The starting design was a 66-residue minibinder that laid its second and third helices against a helical face of urease subunit gamma, with a loop near the target's N-terminal tail.

Starting binder: SSGYTEEELEEMLERGLKKLRRKIEKAPSPEQAEYLINLFYEMAKIYGLEDAIIVVKATMKYLDNQ

Target: MGMNLSPKEMERLTVFMAAELARRRKDRGVKLNHPETVAYISDWACEAAREGKSVSRIRSEATQLLTREDVMEGVPELVDMIQVEPVFPDGTKLVTIHDPIRADDPEQLETVDPAPDADLETEGSR

In silico complex, binder last:
């Protein structure tokens, strides 16, 4: 289907573009605003899904990407939920990420270990 | 600072957008191509020419990997 992008594919592309800008701002030490934060996390989640990470892993790891130091004041409370529909190798699925900015600083970030209930996502087949 | 003049950065953006336009125009939706090109010009106004150029290059690479 050539470059005739569906509305969904256009939306994905604009998220990618916004996320590239957000990454550059973060690398320079500039605090992210609300839409930059959403784009940063949304793009990461979409790429993680394409790489084959499970829904449960994405939900867990997405909360460890940014800290309160990375974003402007008030942003953590404004971004209380991010919903994306990433494309996984086996299809499109809804991923909801709750309270993605939890740590005050990088020392509070957690290594996401396999949870005891890692079977919430049955990606072990197909 | 980039080490390029503003005029040089504008020419670099224009060349990048011309290449992107050709890639998109092989698809059957020229309206989408024009929309994206205008979005990059707005990006340049808000974030500056250097960032816009970098995002154009990243977008072309992204499209090649899709």
């Amino acid at each position: 289907m050539g470059m005739n992008l569906s509305p969904k594919e256009m939306e994905r592309l604009t998220v990618f573009m916004a996320a590239e800008l957000a990454r550059r701002r973060k690398d320079r030490g500039v605090k992210l605003n609300h839409p930059e934060t959403v784009a940063y996390i949304s793009d990461w989640a979409c790429e993680a899904a394409r790489e084959g990470k499970s829904v449960s892993r994405i939900r867990s790891e997405a909360t460890q990407l940014l800290t309160r130091e990375d974003v402007m004041e008030g942003v953590p409370e404004l971004v209380d939920m991010i919903q994306v529909e990433p494309v996984f190798p086996d299809g499109t699925k809804l991923v909801t990420i709750h309270d993605p900015i939890r740590a005050d600083d990088p020392e509070q970030l957690e290594t996401v270990d396999p949870a005891p209930d890692a079977d919430l996502e049955t990606e072990g087949s197909r | 600072s980039s080490g390029y003049t503003e005029e040089e950065l504008e020419e670099m953006l224009e060349r990048g957008l011309k290449k992107l336009r050709r890639k998109i125009e092989k698809a059957p939706s020229p309206e989408q191509a024009e929309y994206l090109i205008n979005l990059f010009y707005e990006m340049a106004k808000i974030y500056g020419l250097e960032d816009a150029i970098i995002v154009v290059k990243a977008t072309m690479k992204y499209l090649d990997n899709q």

In the middle of the interface, binder Leu36, Leu39, Phe40, Met43 and Val55 surrounded target Met17, while binder Tyr62 lay against target Leu13 and Phe16. At the edge, binder Asp51 formed salt bridges with target Arg24 and Arg28. All structures and binding effects described here were computed, not observed. Each round mutated the baseline, meaning the best design up to that point.

Round 1 tested p.Tyr47Arg/p.Gln66Trp. Binder Tyr47 had rested on target Leu21 and Arg25 and hydrogen-bonded to target Glu36, while the binder's terminal Gln66 had hydrogen-bonded to target Arg50. The pair read as a loss for predicted binding and was dropped. No reliable pose emerged. Losing either hydrogen bond, or bringing a positive charge near target Arg25, could have been responsible.

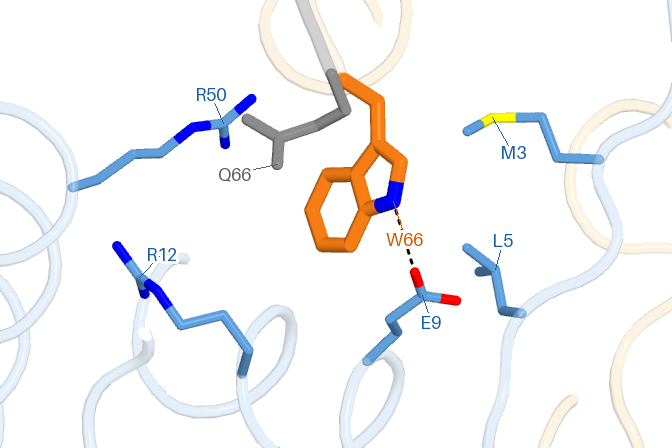
Binder p.Gln66Trp near target Met3, Leu5, Glu9, Arg12 and Arg50, with the old side chain gray, the new one orange and target residues blue. These views use one predicted model apiece and draw its polar contacts as dashes; the description keeps to bonds found in a majority of the models.

Round 2 made p.Met43Val in helix 2, where methionine had touched target Met17 and Leu21. The variant's predicted binding roughly paralleled the baseline's, and methionine stayed. The shorter valine reached only target Leu21, which suggested that neighboring side chains covered target Met17 well enough.

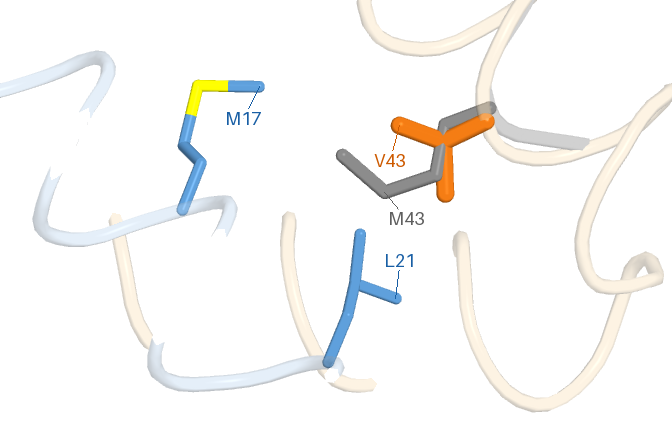
Binder p.Met43Val beside target Met17 and Leu21.

Round 3 combined p.Ser29Tyr/p.Ile54Gly. Binder Ser29, in the loop before helix 2, had grazed target Asn4, and Ile54 in helix 3 had leaned on target Arg24. With both mutations made, predicted binding went up sharply, and this became the baseline. Tyr29 still only grazed target Asn4, Gly54 hardly reached target Arg24, and binder Asp51 stopped packing against that arginine while keeping its salt bridges. These contacts did not explain so large a gain.

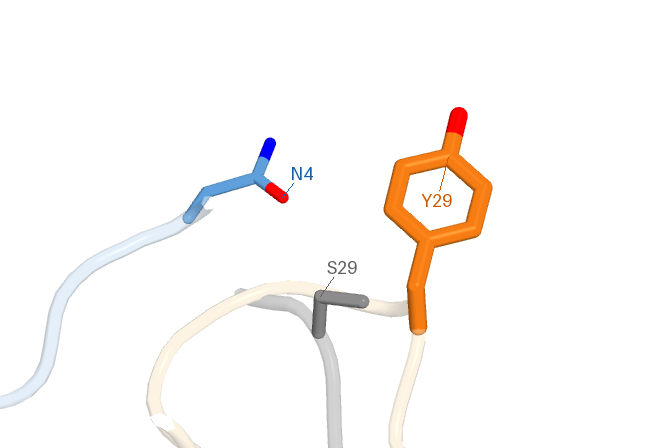
Binder p.Ser29Tyr beside target Asn4.

Round 4 tested p.Ala27Leu/p.Ala58Lys. The binder's loop residue Ala27 had brushed target Met3 and Asn4, and Ala58 in helix 3 had sat against target Phe16 and Glu20. Due to these mutations, the modelled interaction was badly undermined, and both were discarded. Leu27 reached target Leu5, while Lys58 kept the alanine's partners. Either larger side chain may have crowded a snug site, though the contacts showed no clear cause.

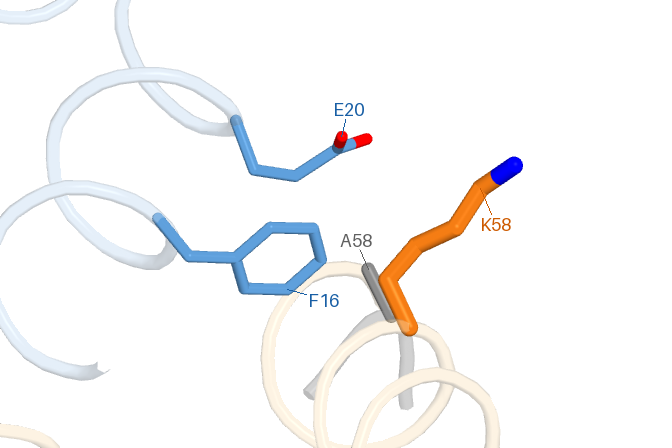
Binder p.Ala58Lys with target Phe16 and Glu20.

Round 5 introduced p.Phe40Asp/p.Asp51Thr. Binder Phe40 had pressed on target Met17, and Asp51 had touched target Leu21 while pairing with target Arg24 and Arg28. The prediction amounted to a heavy loss for binding, so the baseline stood. The variant could not be placed with confidence. A carboxylate in the hydrophobic center and the removal of the salt-bridging charge were both plausible costs.

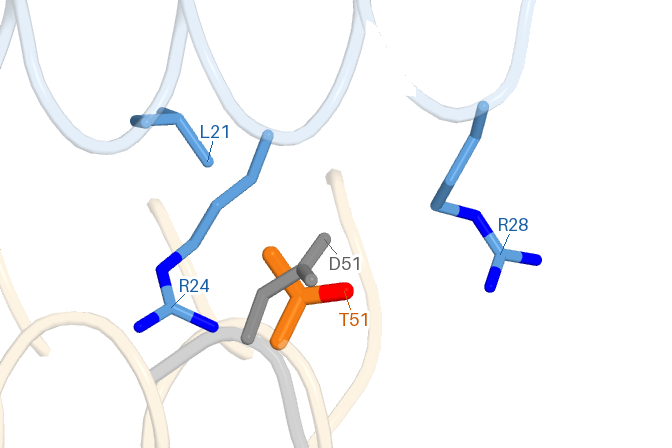
Binder p.Asp51Thr with target Leu21, Arg24 and Arg28.

Round 6 made p.Tyr62Ile alone, replacing the helix 3 ring that had covered target Leu13 and Phe16. In predicted binding, the variant fell far short of the baseline and was set aside. It had no dependable pose. Hydrophobicity alone seemed insufficient here, probably because a short, branched side chain lacked the ring's reach and flat surface.

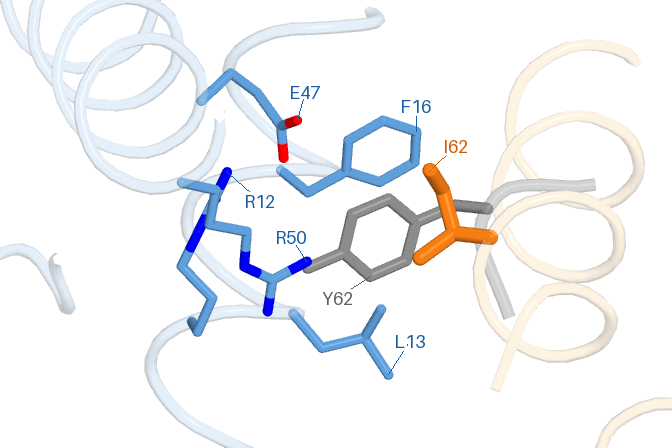
Binder p.Tyr62Ile among target Arg12, Leu13, Phe16, Glu47 and Arg50.

Round 7 tested p.Ile24Leu/p.Tyr35Phe/p.Val55Ala. Binder Ile24 had skimmed target Gly2 and Met3, Tyr35 had skimmed target Met10 and Thr14, and Val55 had nestled among target Met17, Glu20 and Leu21. When these were made, computed binding went down steeply, and none was kept. The pose was uncertain. A gap left by alanine was a possible cause, but the three effects could not be separated.

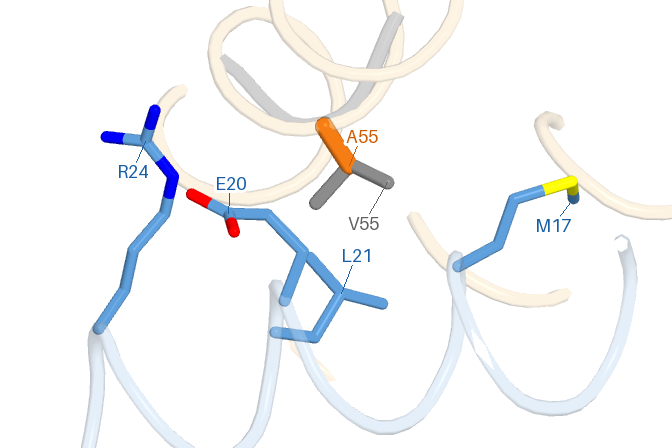
Binder p.Val55Ala with target Met17, Glu20, Leu21 and Arg24.

Round 8 paired p.Tyr29Ser/p.Gln32Asn. Binder Tyr29 had lightly touched target Asn4, while Gln32 in helix 2 had contacted target Leu5 and Met10 and hydrogen-bonded to that leucine's backbone. Owing to the pair, the predicted interaction was weakened, and the baseline remained. Ser29 settled against target Asn4, and Asn32 kept the hydrogen bond but lost its packing with target Leu5. The shorter amide, the missing ring or both may have mattered.

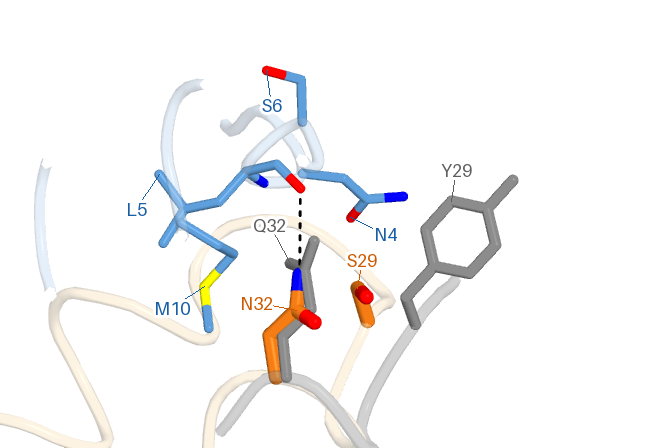
Binder p.Tyr29Ser/p.Gln32Asn near target Asn4, Leu5, Ser6 and Met10.

Round 9 placed p.Arg22Tyr/p.Lys23Asn in helix 1. Binder Arg22 had just reached target Gly2, and Lys23 had shared a backbone-to-backbone hydrogen bond with target Met3. This counted as a loss for predicted binding and was not carried forward. Neither new residue held a lasting contact. Since asparagine has the same backbone groups as lysine, the mutations may have altered how the target's tail lay against the helix.

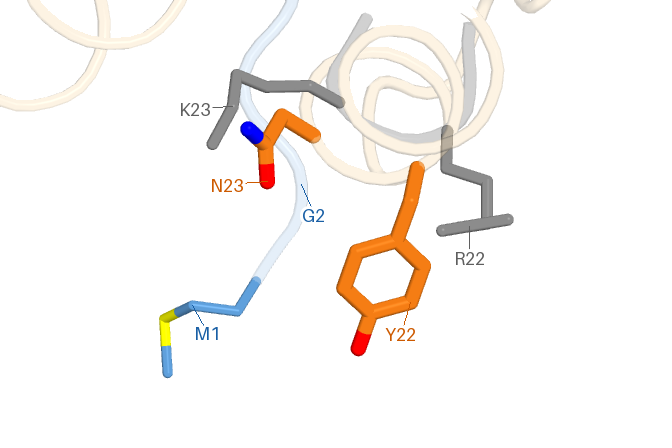
Binder p.Arg22Tyr/p.Lys23Asn near target Met1 and Gly2.

Round 10 tested p.Ile24Ser/p.Tyr35Arg/p.Val55Asn. Binder Ile24 had made glancing contact with target Gly2 and Met3, as had Tyr35 with target Met10 and Thr14, while Val55 had rested on target Met17, Glu20 and Leu21. The variant outperformed the baseline in predicted binding and replaced it. Asn55 stayed against target Met17 and Glu20 and added a hydrogen bond to the methionine's backbone. Ser24 and Arg35 only grazed the target, but binder Tyr29 now lay on target Leu5 and Ser6. The new bond and closer loop plausibly helped, although no mutation was tested alone.

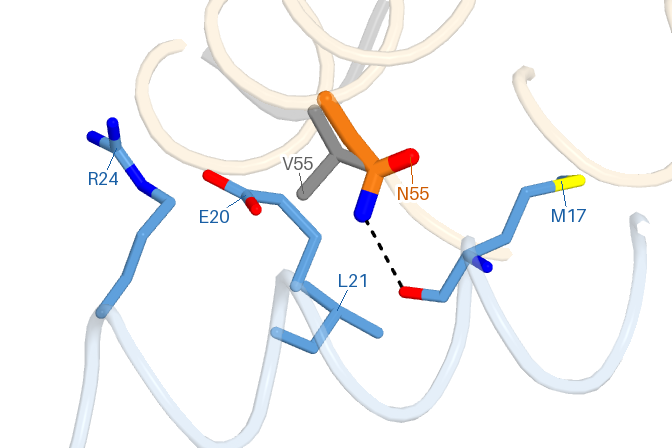
Binder p.Val55Asn with target Met17, Glu20, Leu21 and Arg24.

Round 11 made p.Ala33Val in helix 2, where alanine had scarcely touched target Leu5. Due to this mutation, the modelled interaction was reinforced, and Val33 joined the baseline. Its contact with target Leu5 was equally faint, leaving the gain unexplained. The extra bulk may have steadied the binder's own packing.

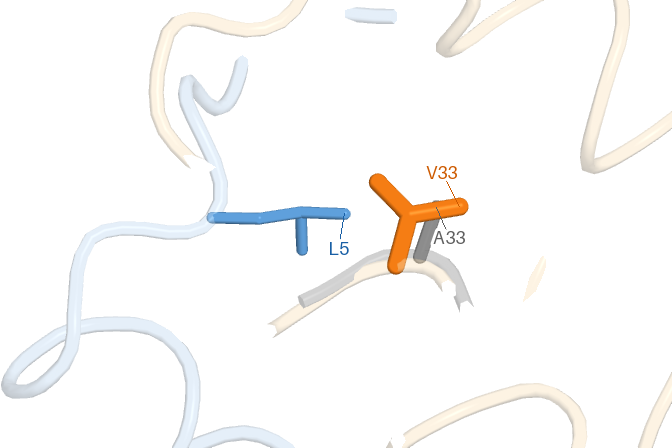
Binder p.Ala33Val beside target Leu5.

Round 12 made p.Leu39Val, further along helix 2, where leucine had pressed on target Met17. The change came out as a major loss for predicted binding, and leucine was retained. Val39 had no persistent target contact, and the binder shifted position. Leucine's extra length was probably needed to reach the methionine.

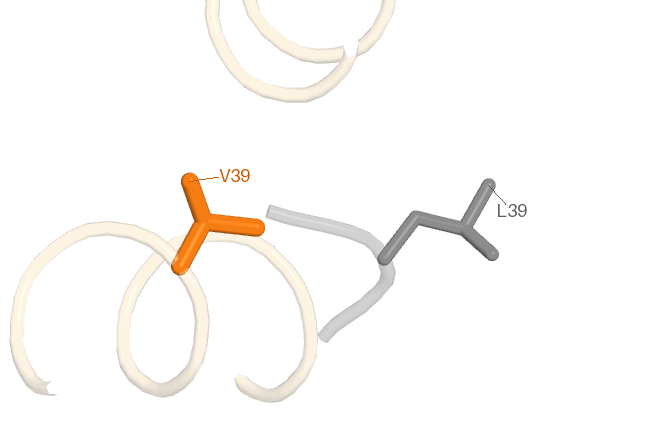
Binder p.Leu39Val, with the old binder overlaid on the new pose and no target residue close enough to draw.

Round 13 combined p.Tyr29Ser/p.Gln32Lys/p.Phe40Leu. Binder Tyr29 had covered target Leu5, Ser6 and Pro7, Gln32 had met target Met10, and Phe40 had met target Met17. The variant greatly underperformed the baseline in computed binding and was dropped. No trustworthy pose was found. Removing aromatic rings from both loop and center may have cost too much packing, and the lysine's share was unknown.

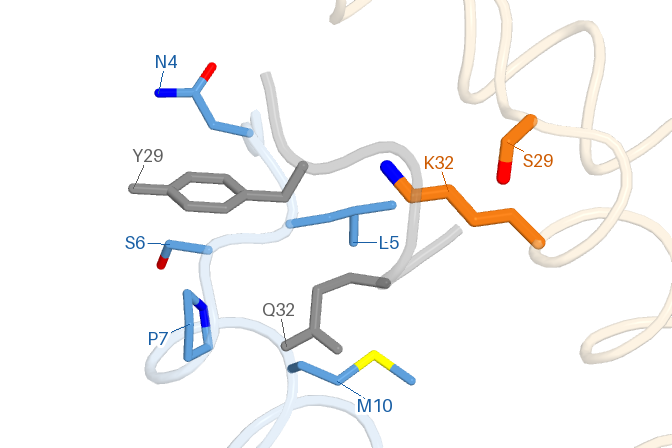
Binder p.Tyr29Ser/p.Gln32Lys overlaid on the earlier pose, near target Asn4 to Pro7 and Met10.

Round 14 made p.Leu63His near the end of helix 3. The leucine had contacted target Met1, Met3 and Leu13, with a backbone-to-backbone hydrogen bond to target Gly2. With histidine there, predicted binding went down sharply, so leucine stayed. His63 touched only target Met3, the pose moved, and binder Leu36 and Thr59 both lost target Leu13. The polar ring apparently suited this hydrophobic cluster poorly.

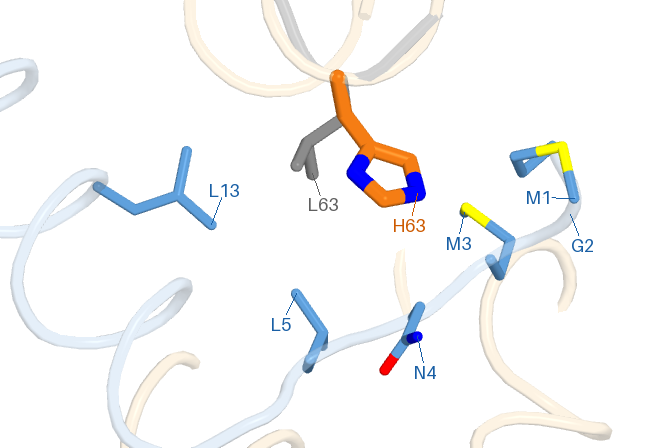
Binder p.Leu63His with target Met1 to Leu5 and Leu13.

Round 15 tested p.Asp51Asn/p.Asn55Asp/p.Gln66Ile. Binder Asp51 had paired with target Arg24 and Arg28, and Asn55 had held target Met17 through packing and a hydrogen bond. Binder Gln66 had touched target Gly2 and Met3 and hydrogen-bonded to target Arg50. As a result of the three, the predicted interaction was severely undermined, and all were rejected. The pose was unresolved, but each mutation plausibly removed a polar link. Charged aspartate, for instance, cannot donate a side-chain hydrogen bond as asparagine can.

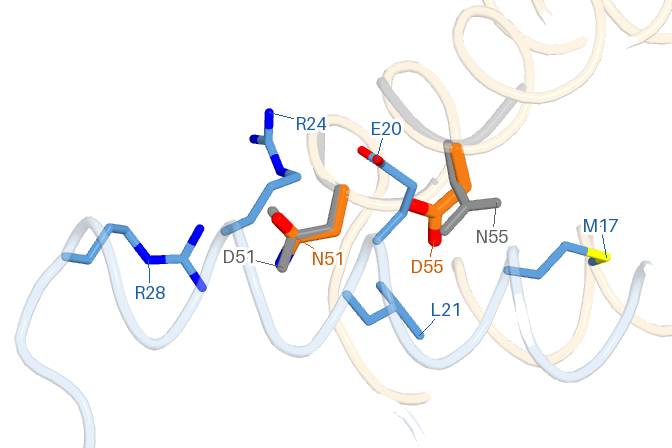
Binder p.Asp51Asn/p.Asn55Asp overlaid on the earlier pose, with target Met17, Glu20, Leu21, Arg24 and Arg28.

Round 16 introduced p.Val33Leu/p.Tyr62Gln/p.Leu63His. Binder Val33 had brushed target Leu5, Tyr62 had covered target Leu13 and Phe16, and Leu63 had engaged the target's tail and Leu13. The set was a large loss for modelled binding, leaving the baseline unchanged. No convincing pose resulted. His63 had already been costly alone, so the other two mutations could not be judged.

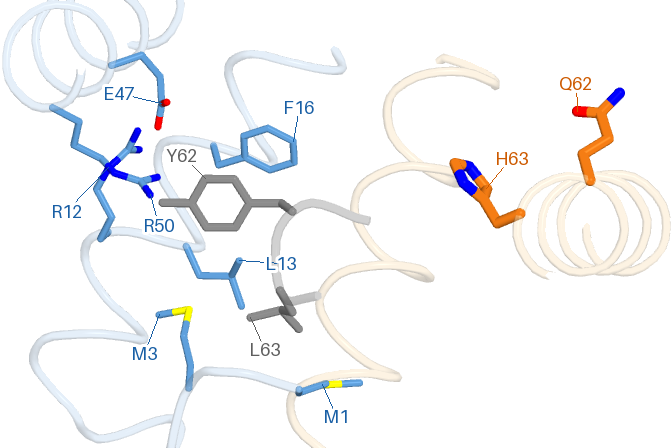
Binder p.Tyr62Gln/p.Leu63His overlaid on the earlier pose, near target residues including Met1, Met3, Leu13 and Phe16.

Round 17 paired p.Ser24Thr/p.Asp51Asn. Binder Ser24 had only skimmed target Met1, and Asp51 had bridged target Arg24 and Arg28. The variant's predicted binding trailed the baseline's by a wide margin, and it was discarded. Its placement was uncertain. Asparagine preserves aspartate's shape without its charge, making lost salt bridges the likelier cause, though threonine could have contributed.

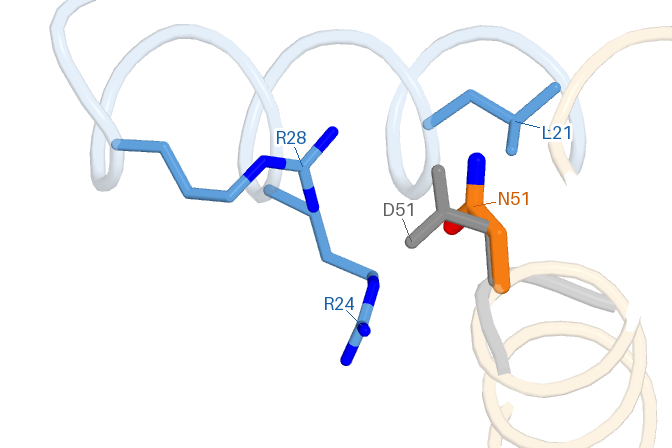
Binder p.Asp51Asn overlaid on the earlier pose, with target Leu21, Arg24 and Arg28.

Round 18 tested p.Ser24Leu/p.Pro28Phe/p.Tyr29Ser. Binder Ser24 had grazed target Met1, Pro28 had rested on target Asn4, and Tyr29 had spanned target Leu5 to Pro7. Once these were made, expected binding went down, and the baseline held. Phe28 reached target Met10 and Leu13, Leu24 brushed the latter, and Ser29 lost steady contact. Elsewhere, binder Tyr47 and Asn55 gained packing, but binder Leu36 and Met43 left target Met17, and binder Thr59 left target Leu13. The new contacts seemed to come at the center's expense.

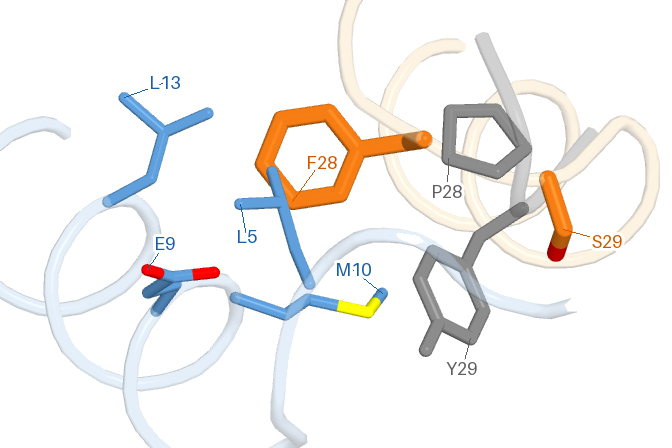
Binder p.Pro28Phe/p.Tyr29Ser near target Leu5, Glu9, Met10 and Leu13, with the old binder overlaid on the new pose.

Round 19 combined p.Pro28Phe/p.Asp51Ile. Binder Pro28 had touched target Asn4, and Asp51 had paired with target Arg24 and Arg28. Due to these mutations, the computed interaction was greatly weakened, and neither was kept. There was no reliable pose to inspect. The result matched every other variant lacking the charge at position 51, although losing the loop's rigid proline may also have hurt.

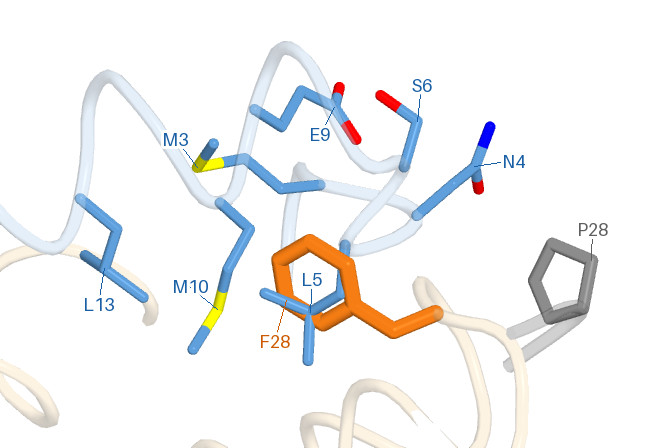
Binder p.Pro28Phe overlaid on the earlier pose, near target Met3 to Ser6, Glu9, Met10 and Leu13.

The best design overall came from round 11. It carried p.Ile24Ser/p.Ser29Tyr/p.Ala33Val/p.Tyr35Arg/p.Ile54Gly/p.Val55Asn, had a confidently modelled interface, and was predicted to bind far better than the start.

Final binder: SSGYTEEELEEMLERGLKKLRRKSEKAPYPEQVERLINLFYEMAKIYGLEDAIGNVKATMKYLDNQ

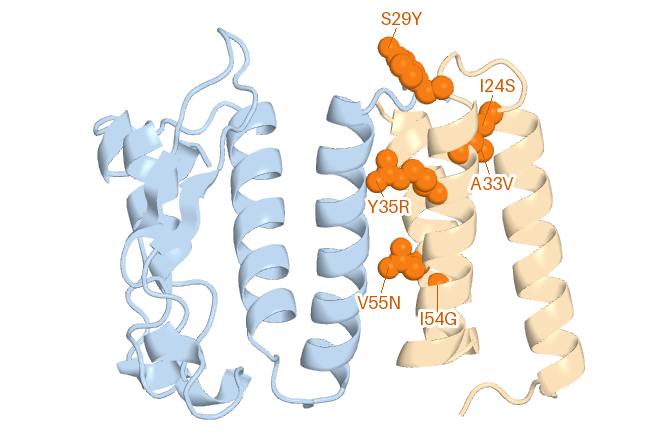
The final complex, with the target pale blue, the binder pale orange and side chains that differ from the start as orange spheres.

Taken together, the predictions favored a hydrophobic cover over target Leu13, Phe16, Met17 and Leu21, supplied largely by binder Leu36, Leu39, Phe40, Met43, Tyr62 and Leu63. Single mutations gave the clearest support for leucine's reach at binder position 39, an aromatic ring at 62, a nonpolar side chain at 63 and valine over alanine at 33, while position 43 tolerated valine.

Around that center, the evidence came from combined mutations. It favored an acidic binder residue 51 facing target Arg24 and Arg28, an amide at 55 for the backbone of target Met17, and tyrosine at 29 along the target's tail, which arrived together with glycine at 54. It also favored keeping binder Lys23, Gln32, Tyr47 and Gln66, and a small residue at 58. The changes to avoid, by these predictions, were shortening binder Leu39, putting polar or charged groups in place of the central hydrophobic residues, removing the charge of binder Asp51, and gaining loop contacts at the cost of packing around target Leu13 and Met17.